# Designing a minibinder for a Flavobacterium PrcB family protein

The target is a protease complex subunit PrcB family protein from Flavobacterium.

Target sequence: MKKIVLICSFLFLLMGCSSDESSEFNESAVQYSLIAQNDFSVSTTESFIESKLVIKDIKSWTTFLATINGQSQLTATFTETEIDFTKYQIIAVFDEIRHYGGYSVDITRIVENGNKIVIQVEHLKKGNIATVVTHPFHIIKMPRSNKKVIFKEIKT

Starting binder sequence: SIEEEIFELLKKLFSDPRERERLLRELRRAIEEAKAKFRRGRREVELSIEASGGNRFEFKFRDIEGIDRFRDRLPAVLA

The predicted pose of the binder on its target:
């Protein structure tokens, strides 16, 4: 029966286009965009060695930018500084101070599952021979979420 | 400096009278717990500060001296 063949083809197309397969691991990839990523030194850290920030409102973001603006050169490298926090949130990760160039800290993946956002952090660049003090960081913009953010360090 | 930027954020969070006492209690407890972990032989210790609106800050420390410098930068915590 030709109708049976059409039904099977239609069901195959629905199965092939289903997003349920992408969610069978209970995870969905989250798209995010770069604000800034660099390794130049702006100061030494005296109190802590690493920090990770989740910024979800204009007051917190404006305070963060106001101190950076005292060093004006850093904000010139940002892709954007005006953020709509009704739609987005900021993730910023700061590595430890390095005594050589060529290090990085990298947000490499963001996934959303049932009750949380998991942010994967790696250190893809492992340094070079340039003897310069650096402070690697990575700042991104992602869709706003009310889910708890968890950072997952990946050793490579 | 990035450290100065982060401390200005923290000071602003502690200036909100609705959240101030809760944040101070949580931070004092977190600092004492972190120091206790170092005394038990941990090599690196993390501390988190959770604020209203979902803002969150995580810090890693190498030693108790780093925690003490962090605390001293927040006069409201010392009071």
């Amino acid at each position: 029966m030709k109708k049976i063949v059409l039904i099977c083809s239609f069901l195959f197309l629905l199965m092939g286009c289903s997003s349920d397969e992408s969610s069978e691991f209970n995870e969905s990839a989250v798209q995010y965009s770069l604000i800034a990523q660099n390794d130049f030194s702006v100061s030494t850290t005296e109190s802590f060695i690493e920090s990770k920030l989740v910024i979800k409102d204009i007051k917190s973001w404006t305070t963060f930018l106001a101190t950076i603006n005292g060093q004006s050169q850093l904000t010139a490298t940002f892709t954007e500084t005006e953020i709509d926090f009704t739609k987005y949130q900021i993730i910023a990760v700061f590595d430890e101070i390095r005594h050589y160039g060529g290090y990085s800290v990298d947000i490499t993946r963001i996934v959303e599952n049932g009750n949380k956002i998991v942010i994967q952090v790696e250190h893809l660049k492992k340094g070079n021979i340039a003897t310069v003090v650096t402070h690697p960081f990575h700042i991104i913009k992602m869709p706003r979420s009310n889910k708890k953010v968890i950072f997952k360090e990946i050793k490579t | 400096s990035i450290e100065e930027e982060i401390f200005e954020l923290l000071k602003k969070l502690f200036s909100d009278p609705r959240e101030r006492e809760r944040l101070l209690r949580e931070l004092r407890r977190a600092i004492e717990e972190a120091k206790a972990k170092f005394r038990r032989g941990r090599r690196e210790v993390e501390l988190s500060i959770e604020a209203s609106g979902g803002n969150r800050f995580e810090f890693k420390f190498r030693d108790i001296e780093g925690i003490d410098r962090f605390r001293d930068r927040l006069p409201a915590v010392l009071a």

Every structure here is a computed model of the complex, and every binding outcome is a prediction rather than a measurement.

## Around the target's Phe48 loop and the adjoining strand

Might the binder mutant p.Gly66His be expected to bind the target more poorly than the starting design? Yes, far poorer binding is expected. Gly66, in the binder's third helix, only grazes target Ser47. Histidine reaches target Phe48 and Ile49, but the binder's first helix loses contacts, including Ile6 against target Phe48 and Leu9 against target Ser60. Added bulk here may disturb the fit elsewhere.

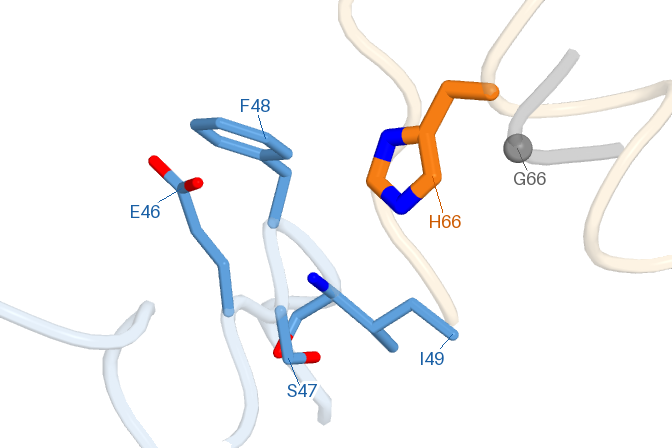
The p.Gly66His site, with the old residue in gray, the new side chain in orange and target Glu46, Ser47, Phe48 and Ile49 in blue. Each close-up shows one of several predicted models, with close polar atoms joined by dashes; only those that persist from model to model count as bonds in the text.

Does p.Phe61Tyr make the modeled association less stable? Yes, it is predicted to be less stable. Either ring, on the binder's second strand, rests against target Ser47 and Phe48. Binder Glu44 gains a salt bridge to target Lys155, but binder Ile6 leaves target Phe48, and binder Glu3 and Arg69 lose hydrogen bonds to the target's Glu46 backbone. The extra hydroxyl seems hard to accommodate.

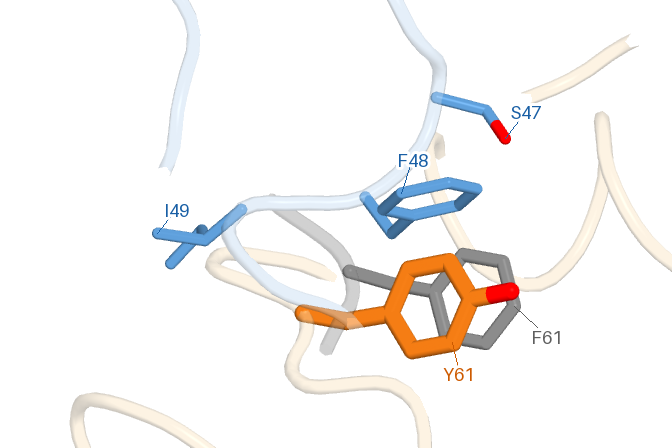
The p.Phe61Tyr substitution beside target Ser47, Phe48 and Ile49.

How should p.Lys60Tyr rank against the best design so far in predicted binding? Far below it. On the second strand, Lys60 makes backbone hydrogen bonds with target Ile49 and Glu50, lies against both, and forms a salt bridge with Glu50. The mutant cannot be placed reliably. Tyrosine could still offer the backbone bonds, so the lost charge or the bulky ring is a likelier cause.

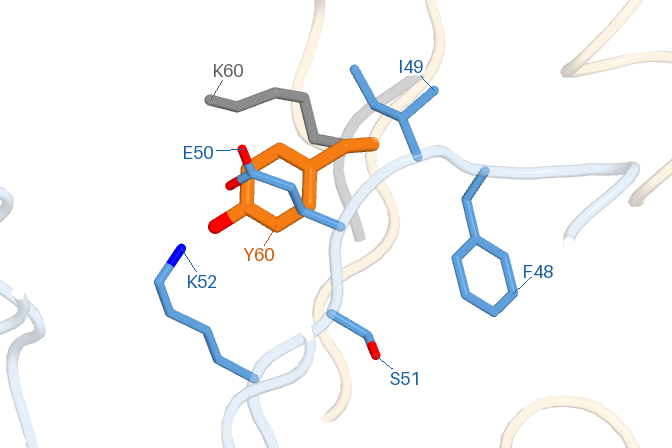
The p.Lys60Tyr mutant laid onto the earlier pose, near target Ile49, Glu50 and Lys52.

Might p.Glu58Pro be expected to weaken binding? Yes, much weaker binding is predicted. Binder Glu58 pairs its backbone with that of target Lys52, helping join the second strand to a target strand. No dependable pose emerges for the mutant. Proline lacks an amide hydrogen and restricts the backbone, which probably spoils this pairing.

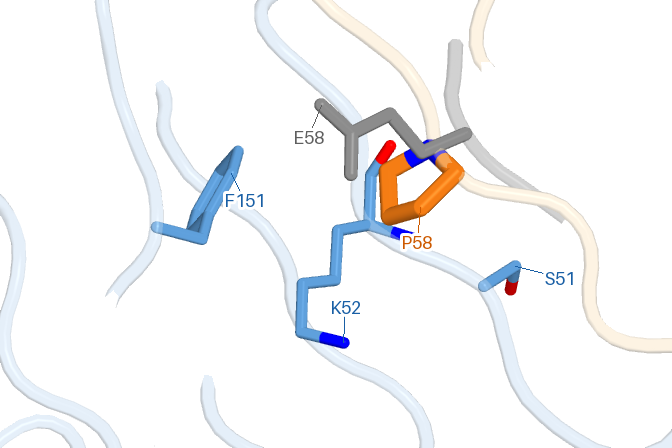
The p.Glu58Pro mutant overlaid on the earlier pose, with target Ser51, Lys52 and Phe151.

Does p.Glu3Leu destabilize the predicted complex? Yes, the association is expected to be less stable. Glu3, in the first helix, hydrogen-bonds to the backbone of target Glu46 and Ser47 and to the Ser47 side chain. Leucine lies against target Glu46 and Phe48 but cannot make those bonds, and binder Ile6 and Leu9 lose contacts too. This loop appears to prefer a polar partner here.

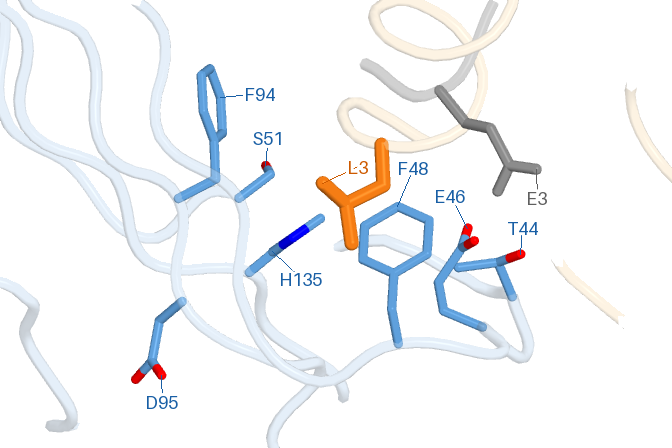
The p.Glu3Leu substitution among target residues including Thr44, Glu46 and Phe48.

Where should p.Phe57Pro stand against the best design so far? Far below it in predicted binding. Phe57, on the second strand, leans on target Leu53, whereas the mutant's position on the target is uncertain. Proline removes a large nonpolar ring and suits a paired strand poorly, and either effect could be responsible.

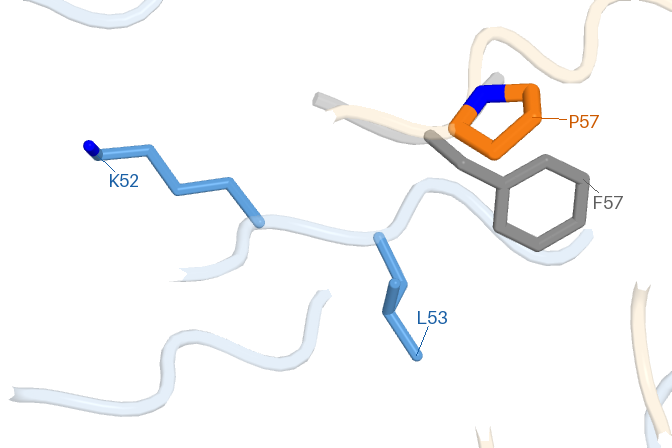
The p.Phe57Pro mutant set onto the earlier pose, beside target Lys52 and Leu53.

Might the p.Phe59Tyr mutant be expected to bind less well? Yes, poorer binding is expected. Tyrosine keeps this second-strand position's contacts with target Phe48 and Ser51, while binder Glu3 loses its hydrogen bond to the target's Glu46 backbone. These contacts explain little, though partly burying a hydroxyl may carry a cost.

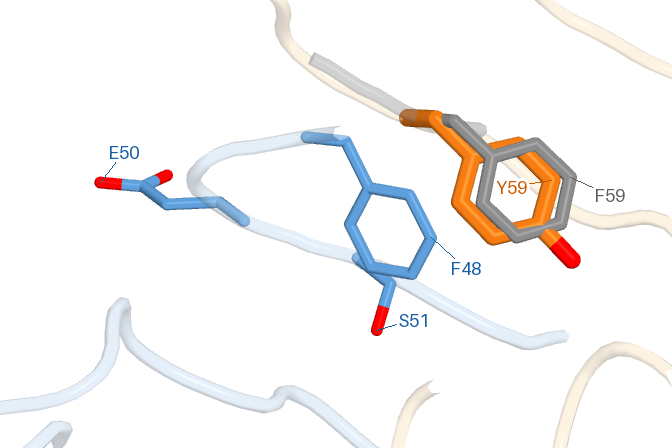
The p.Phe59Tyr substitution with target Phe48, Glu50 and Ser51.

Does p.Phe61Trp make the computed association less stable? Yes, by a wide margin. Binder Phe61 sits against target Ser47 and Phe48, but with tryptophan the complex has no trustworthy arrangement. Together with the tyrosine result, this suggests a space that fits phenylalanine and tolerates larger rings poorly.

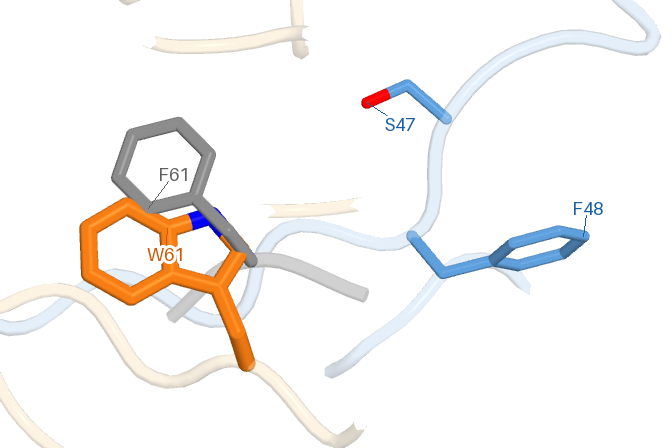
The p.Phe61Trp substitution next to target Ser47 and Phe48.

## The binder's helices against the target

How should p.Ile6Gln rank against the best design so far in predicted binding? Far lower. Ile6, in the first helix, is among the nonpolar binder residues gathered around target Phe48. The mutant cannot be positioned with confidence, plausibly because a polar amide is a poor replacement in that greasy cluster.

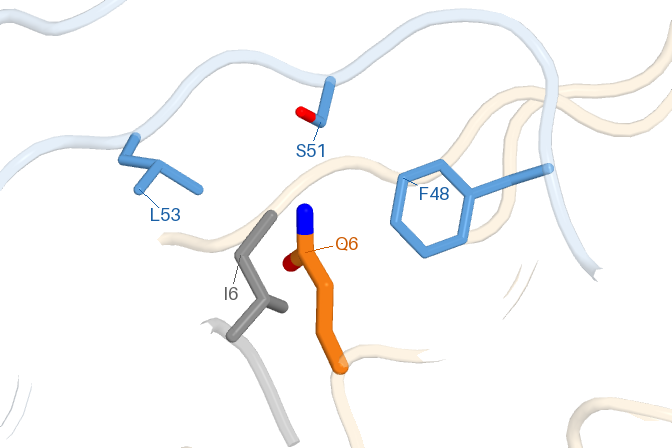
The p.Ile6Gln mutant laid onto the earlier pose, with target Phe48, Ser51 and Leu53.

Might p.Leu9Tyr be expected to reduce binding? Yes, weaker binding is predicted. Leu9, in the first helix, touches target Ser60 and Thr63. Tyrosine keeps both, adds target Leu53, Phe64 and Thr67, and hydrogen-bonds to Ser60. However, binder Glu3 loses its hydrogen bonds to target Glu46 and Ser47. The larger ring may nudge the helix, gaining local contact at the expense of the helix's tip.

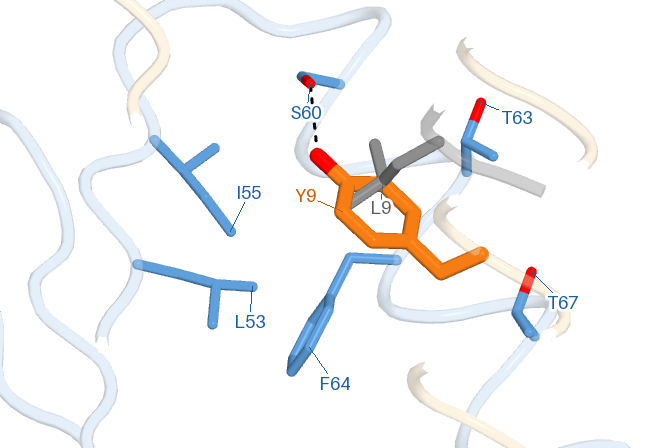
The p.Leu9Tyr substitution among target Leu53, Ser60, Thr63, Phe64 and Thr67.

Does p.Ile2Ser loosen the modeled association? Yes, it is predicted to be less stable. Ile2, at the start of the first helix, nestles against target Val42, Phe94 and His135. Serine makes no lasting contact with the target and is probably too small and polar for this patch.

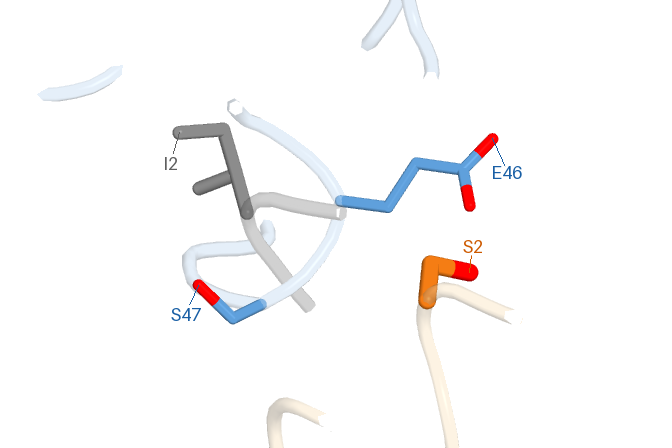
The p.Ile2Ser site, with the old binder laid onto the new pose, near target Glu46 and Ser47.

Where should p.Gly66Lys rank against the best design so far, still the starting sequence? Far below it in predicted binding. Glycine skims target Ser47, whereas lysine finds no steady partner and the binder shifts. New salt bridges form elsewhere, but binder Phe59 loses target Phe48 and binder Leu9 loses target Ser60. As with histidine, there seems to be little room for a large side chain.

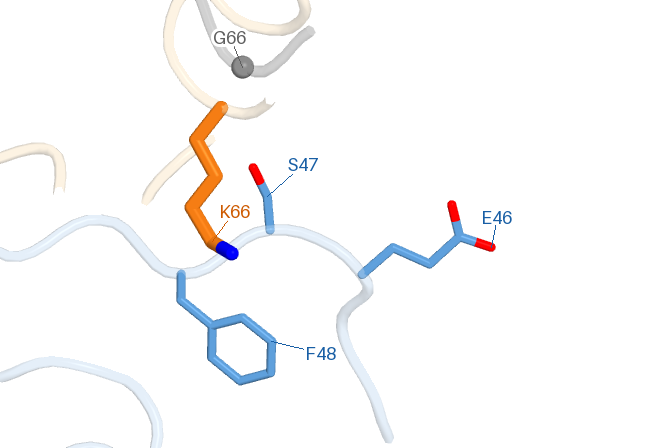
The p.Gly66Lys substitution near target Glu46, Ser47 and Phe48.

Might the p.Glu5Leu mutant be expected to bind more poorly? No, it is predicted to bind far better, and it becomes the best design so far. Glu5, in the first helix, touches target Thr67 and Ile68 and hydrogen-bonds to the Ile68 backbone. Leucine instead settles against target Phe64, Thr67 and Phe94, while binder Ile2 gains contact with target Phe40 and a backbone hydrogen bond to target Glu46. A nonpolar side chain probably suits these aromatic neighbors better than a carboxylate does. Binder Glu3 again loses its bond to the target's Glu46 backbone, so that loss alone is unlikely to explain the earlier setbacks.

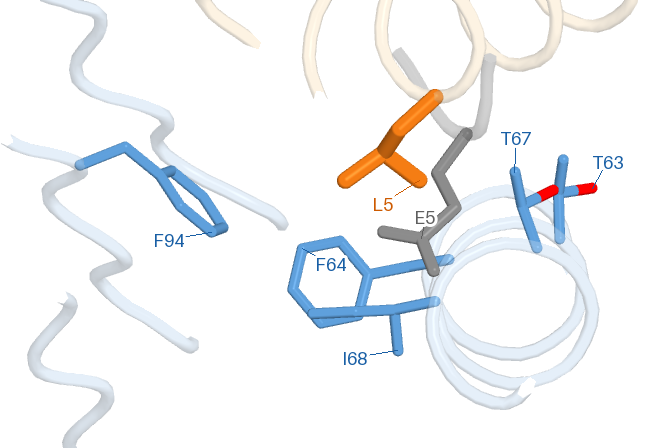
The p.Glu5Leu substitution with target Thr63, Phe64, Thr67, Ile68 and Phe94.

Does adding p.Lys12Val make the association less stable? No, it is predicted to become more stable, and Val12 is carried forward with Leu5. In this background, both lysine and valine lie against target Lys59 and Thr63 from the first helix. Binder Ser15 gains a hydrogen bond to target Lys59, while binder Ile2 and Phe70 lose backbone hydrogen bonds to the target. Removing a positive charge beside target Lys59 may account for the gain.

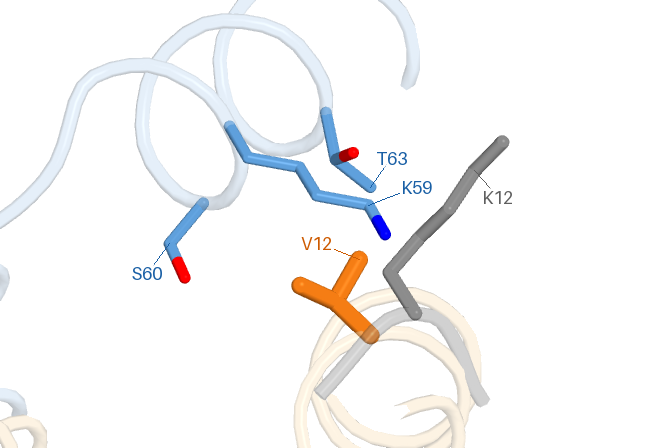
The p.Lys12Val substitution beside target Lys59, Ser60 and Thr63.

## The binder's second strand and third helix

How should p.Phe59Leu rank against the best design so far, now carrying Leu5 and Val12? Far below it in predicted binding. Binder Phe59 contacts target Phe48 and Ser51, but leucine holds neither. The pose moves, and binder Glu3, Ile6 and Glu8 also lose contacts. Since tyrosine fell short too, the site appears to favor an aromatic ring without a polar group.

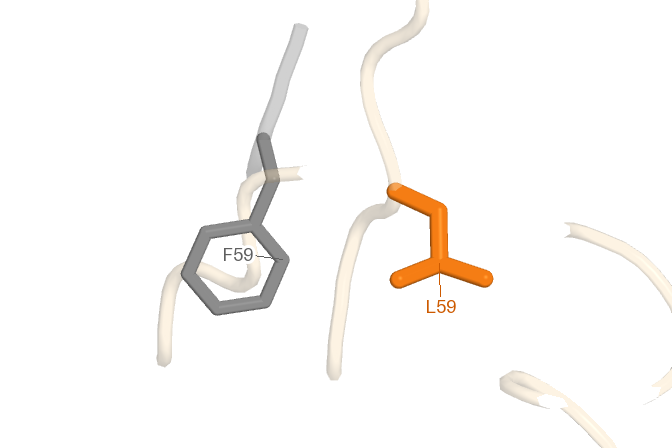
The p.Phe59Leu site, with the old binder superimposed on the new pose.

Might p.Glu58Phe be expected to impair binding? Yes, poorer binding is predicted. Phenylalanine preserves the backbone pairing with target Lys52 and the contact with target Phe151, and adds packing against Lys52. The contacts do not explain the decline. One possibility is that glutamate's negative charge is useful near this lysine.

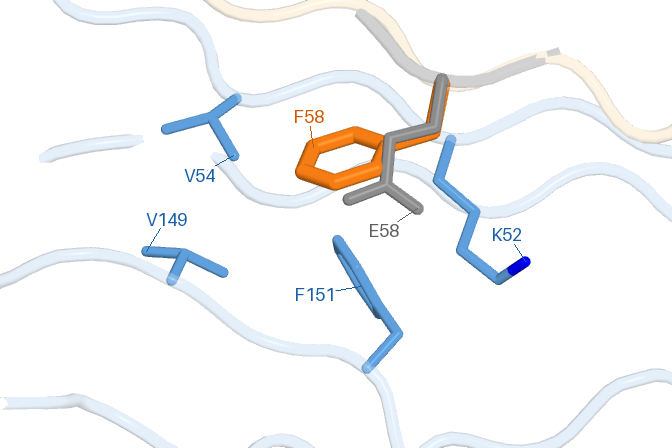
The p.Glu58Phe substitution with target Lys52, Val54, Val149 and Phe151.

Does p.Ile67Thr make the modeled complex less stable? Yes, far less stable. Ile67, in the third helix, only brushes target Ser47, yet the mutant has no reliable placement. So light a contact hardly accounts for this, and isoleucine may instead support the binder's own fold.

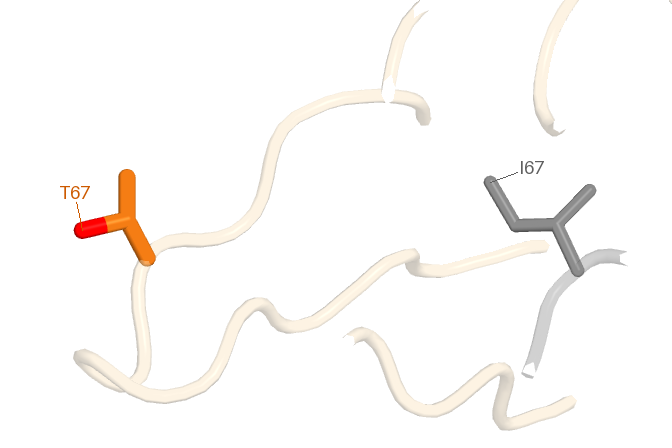
The p.Ile67Thr mutant laid onto the earlier design's pose.

Where should p.Glu58Pro rank when made on the design carrying Leu5 and Val12? Far below that design in predicted binding. Proline touches target Lys52 but loses the backbone hydrogen bond to it and the contact with target Phe151. Nearby, binder Arg56 stops resting against target Val54. Phenylalanine kept the backbone bond and cost less, which supports the idea that strand pairing matters here.

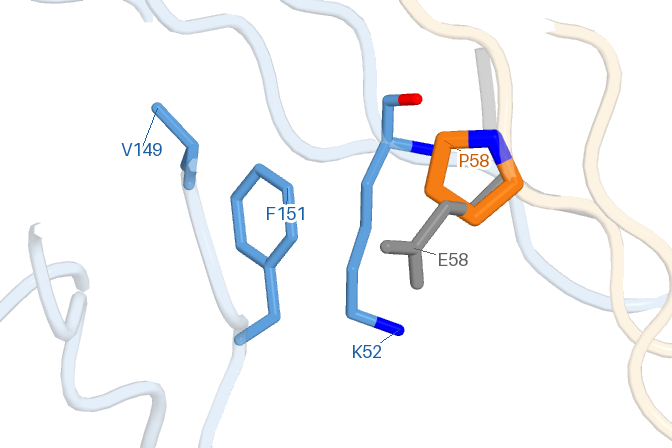
The p.Glu58Pro substitution beside target Lys52, Val149 and Phe151.

## The interface as a whole

The best design overall combines p.Glu5Leu and p.Lys12Val. It is predicted to bind far better than the starting design, and its interface is modeled with confidence.

Final binder sequence: SIEELIFELLKVLFSDPRERERLLRELRRAIEEAKAKFRRGRREVELSIEASGGNRFEFKFRDIEGIDRFRDRLPAVLA

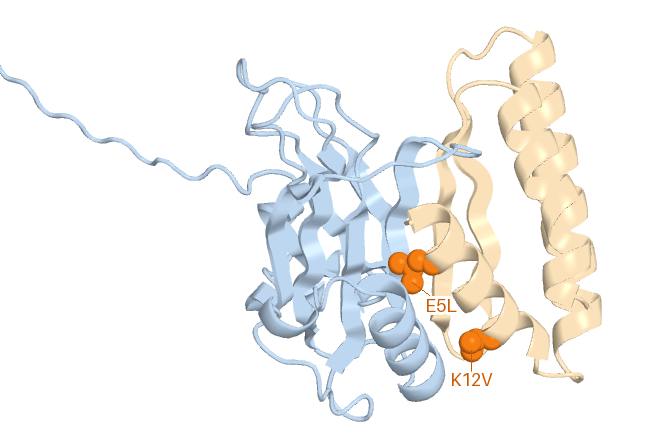
The final complex, with the target in pale blue, the binder in pale orange and the side chains that differ from the start as orange spheres.

The predictions favor a snug nonpolar cluster around target Phe48, with isoleucine at binder position 6 and phenylalanine at 59 and 61. Nearby, they favor keeping Gly66 and Ile67, along with Glu3 for its hydrogen bonds to target Ser47.

Along the first helix, they favor moderately sized aliphatic side chains: Ile2 by target Phe94 and His135, Leu5 by target Phe64 and Phe94, Leu9 by target Ser60 and Thr63, and Val12 by target Lys59. On the second strand, they favor an intact backbone for pairing with the target, with Phe57 against target Leu53, glutamate at 58, and Lys60 opposite target Glu50.

They disfavor proline at binder positions 57 and 58, polar replacements at 2, 6 and 67, large side chains at 66, and the original charged residues at 5 and 12. They also discourage aromatic replacements at 9, 58 and 60, even where the new ring touches more of the target.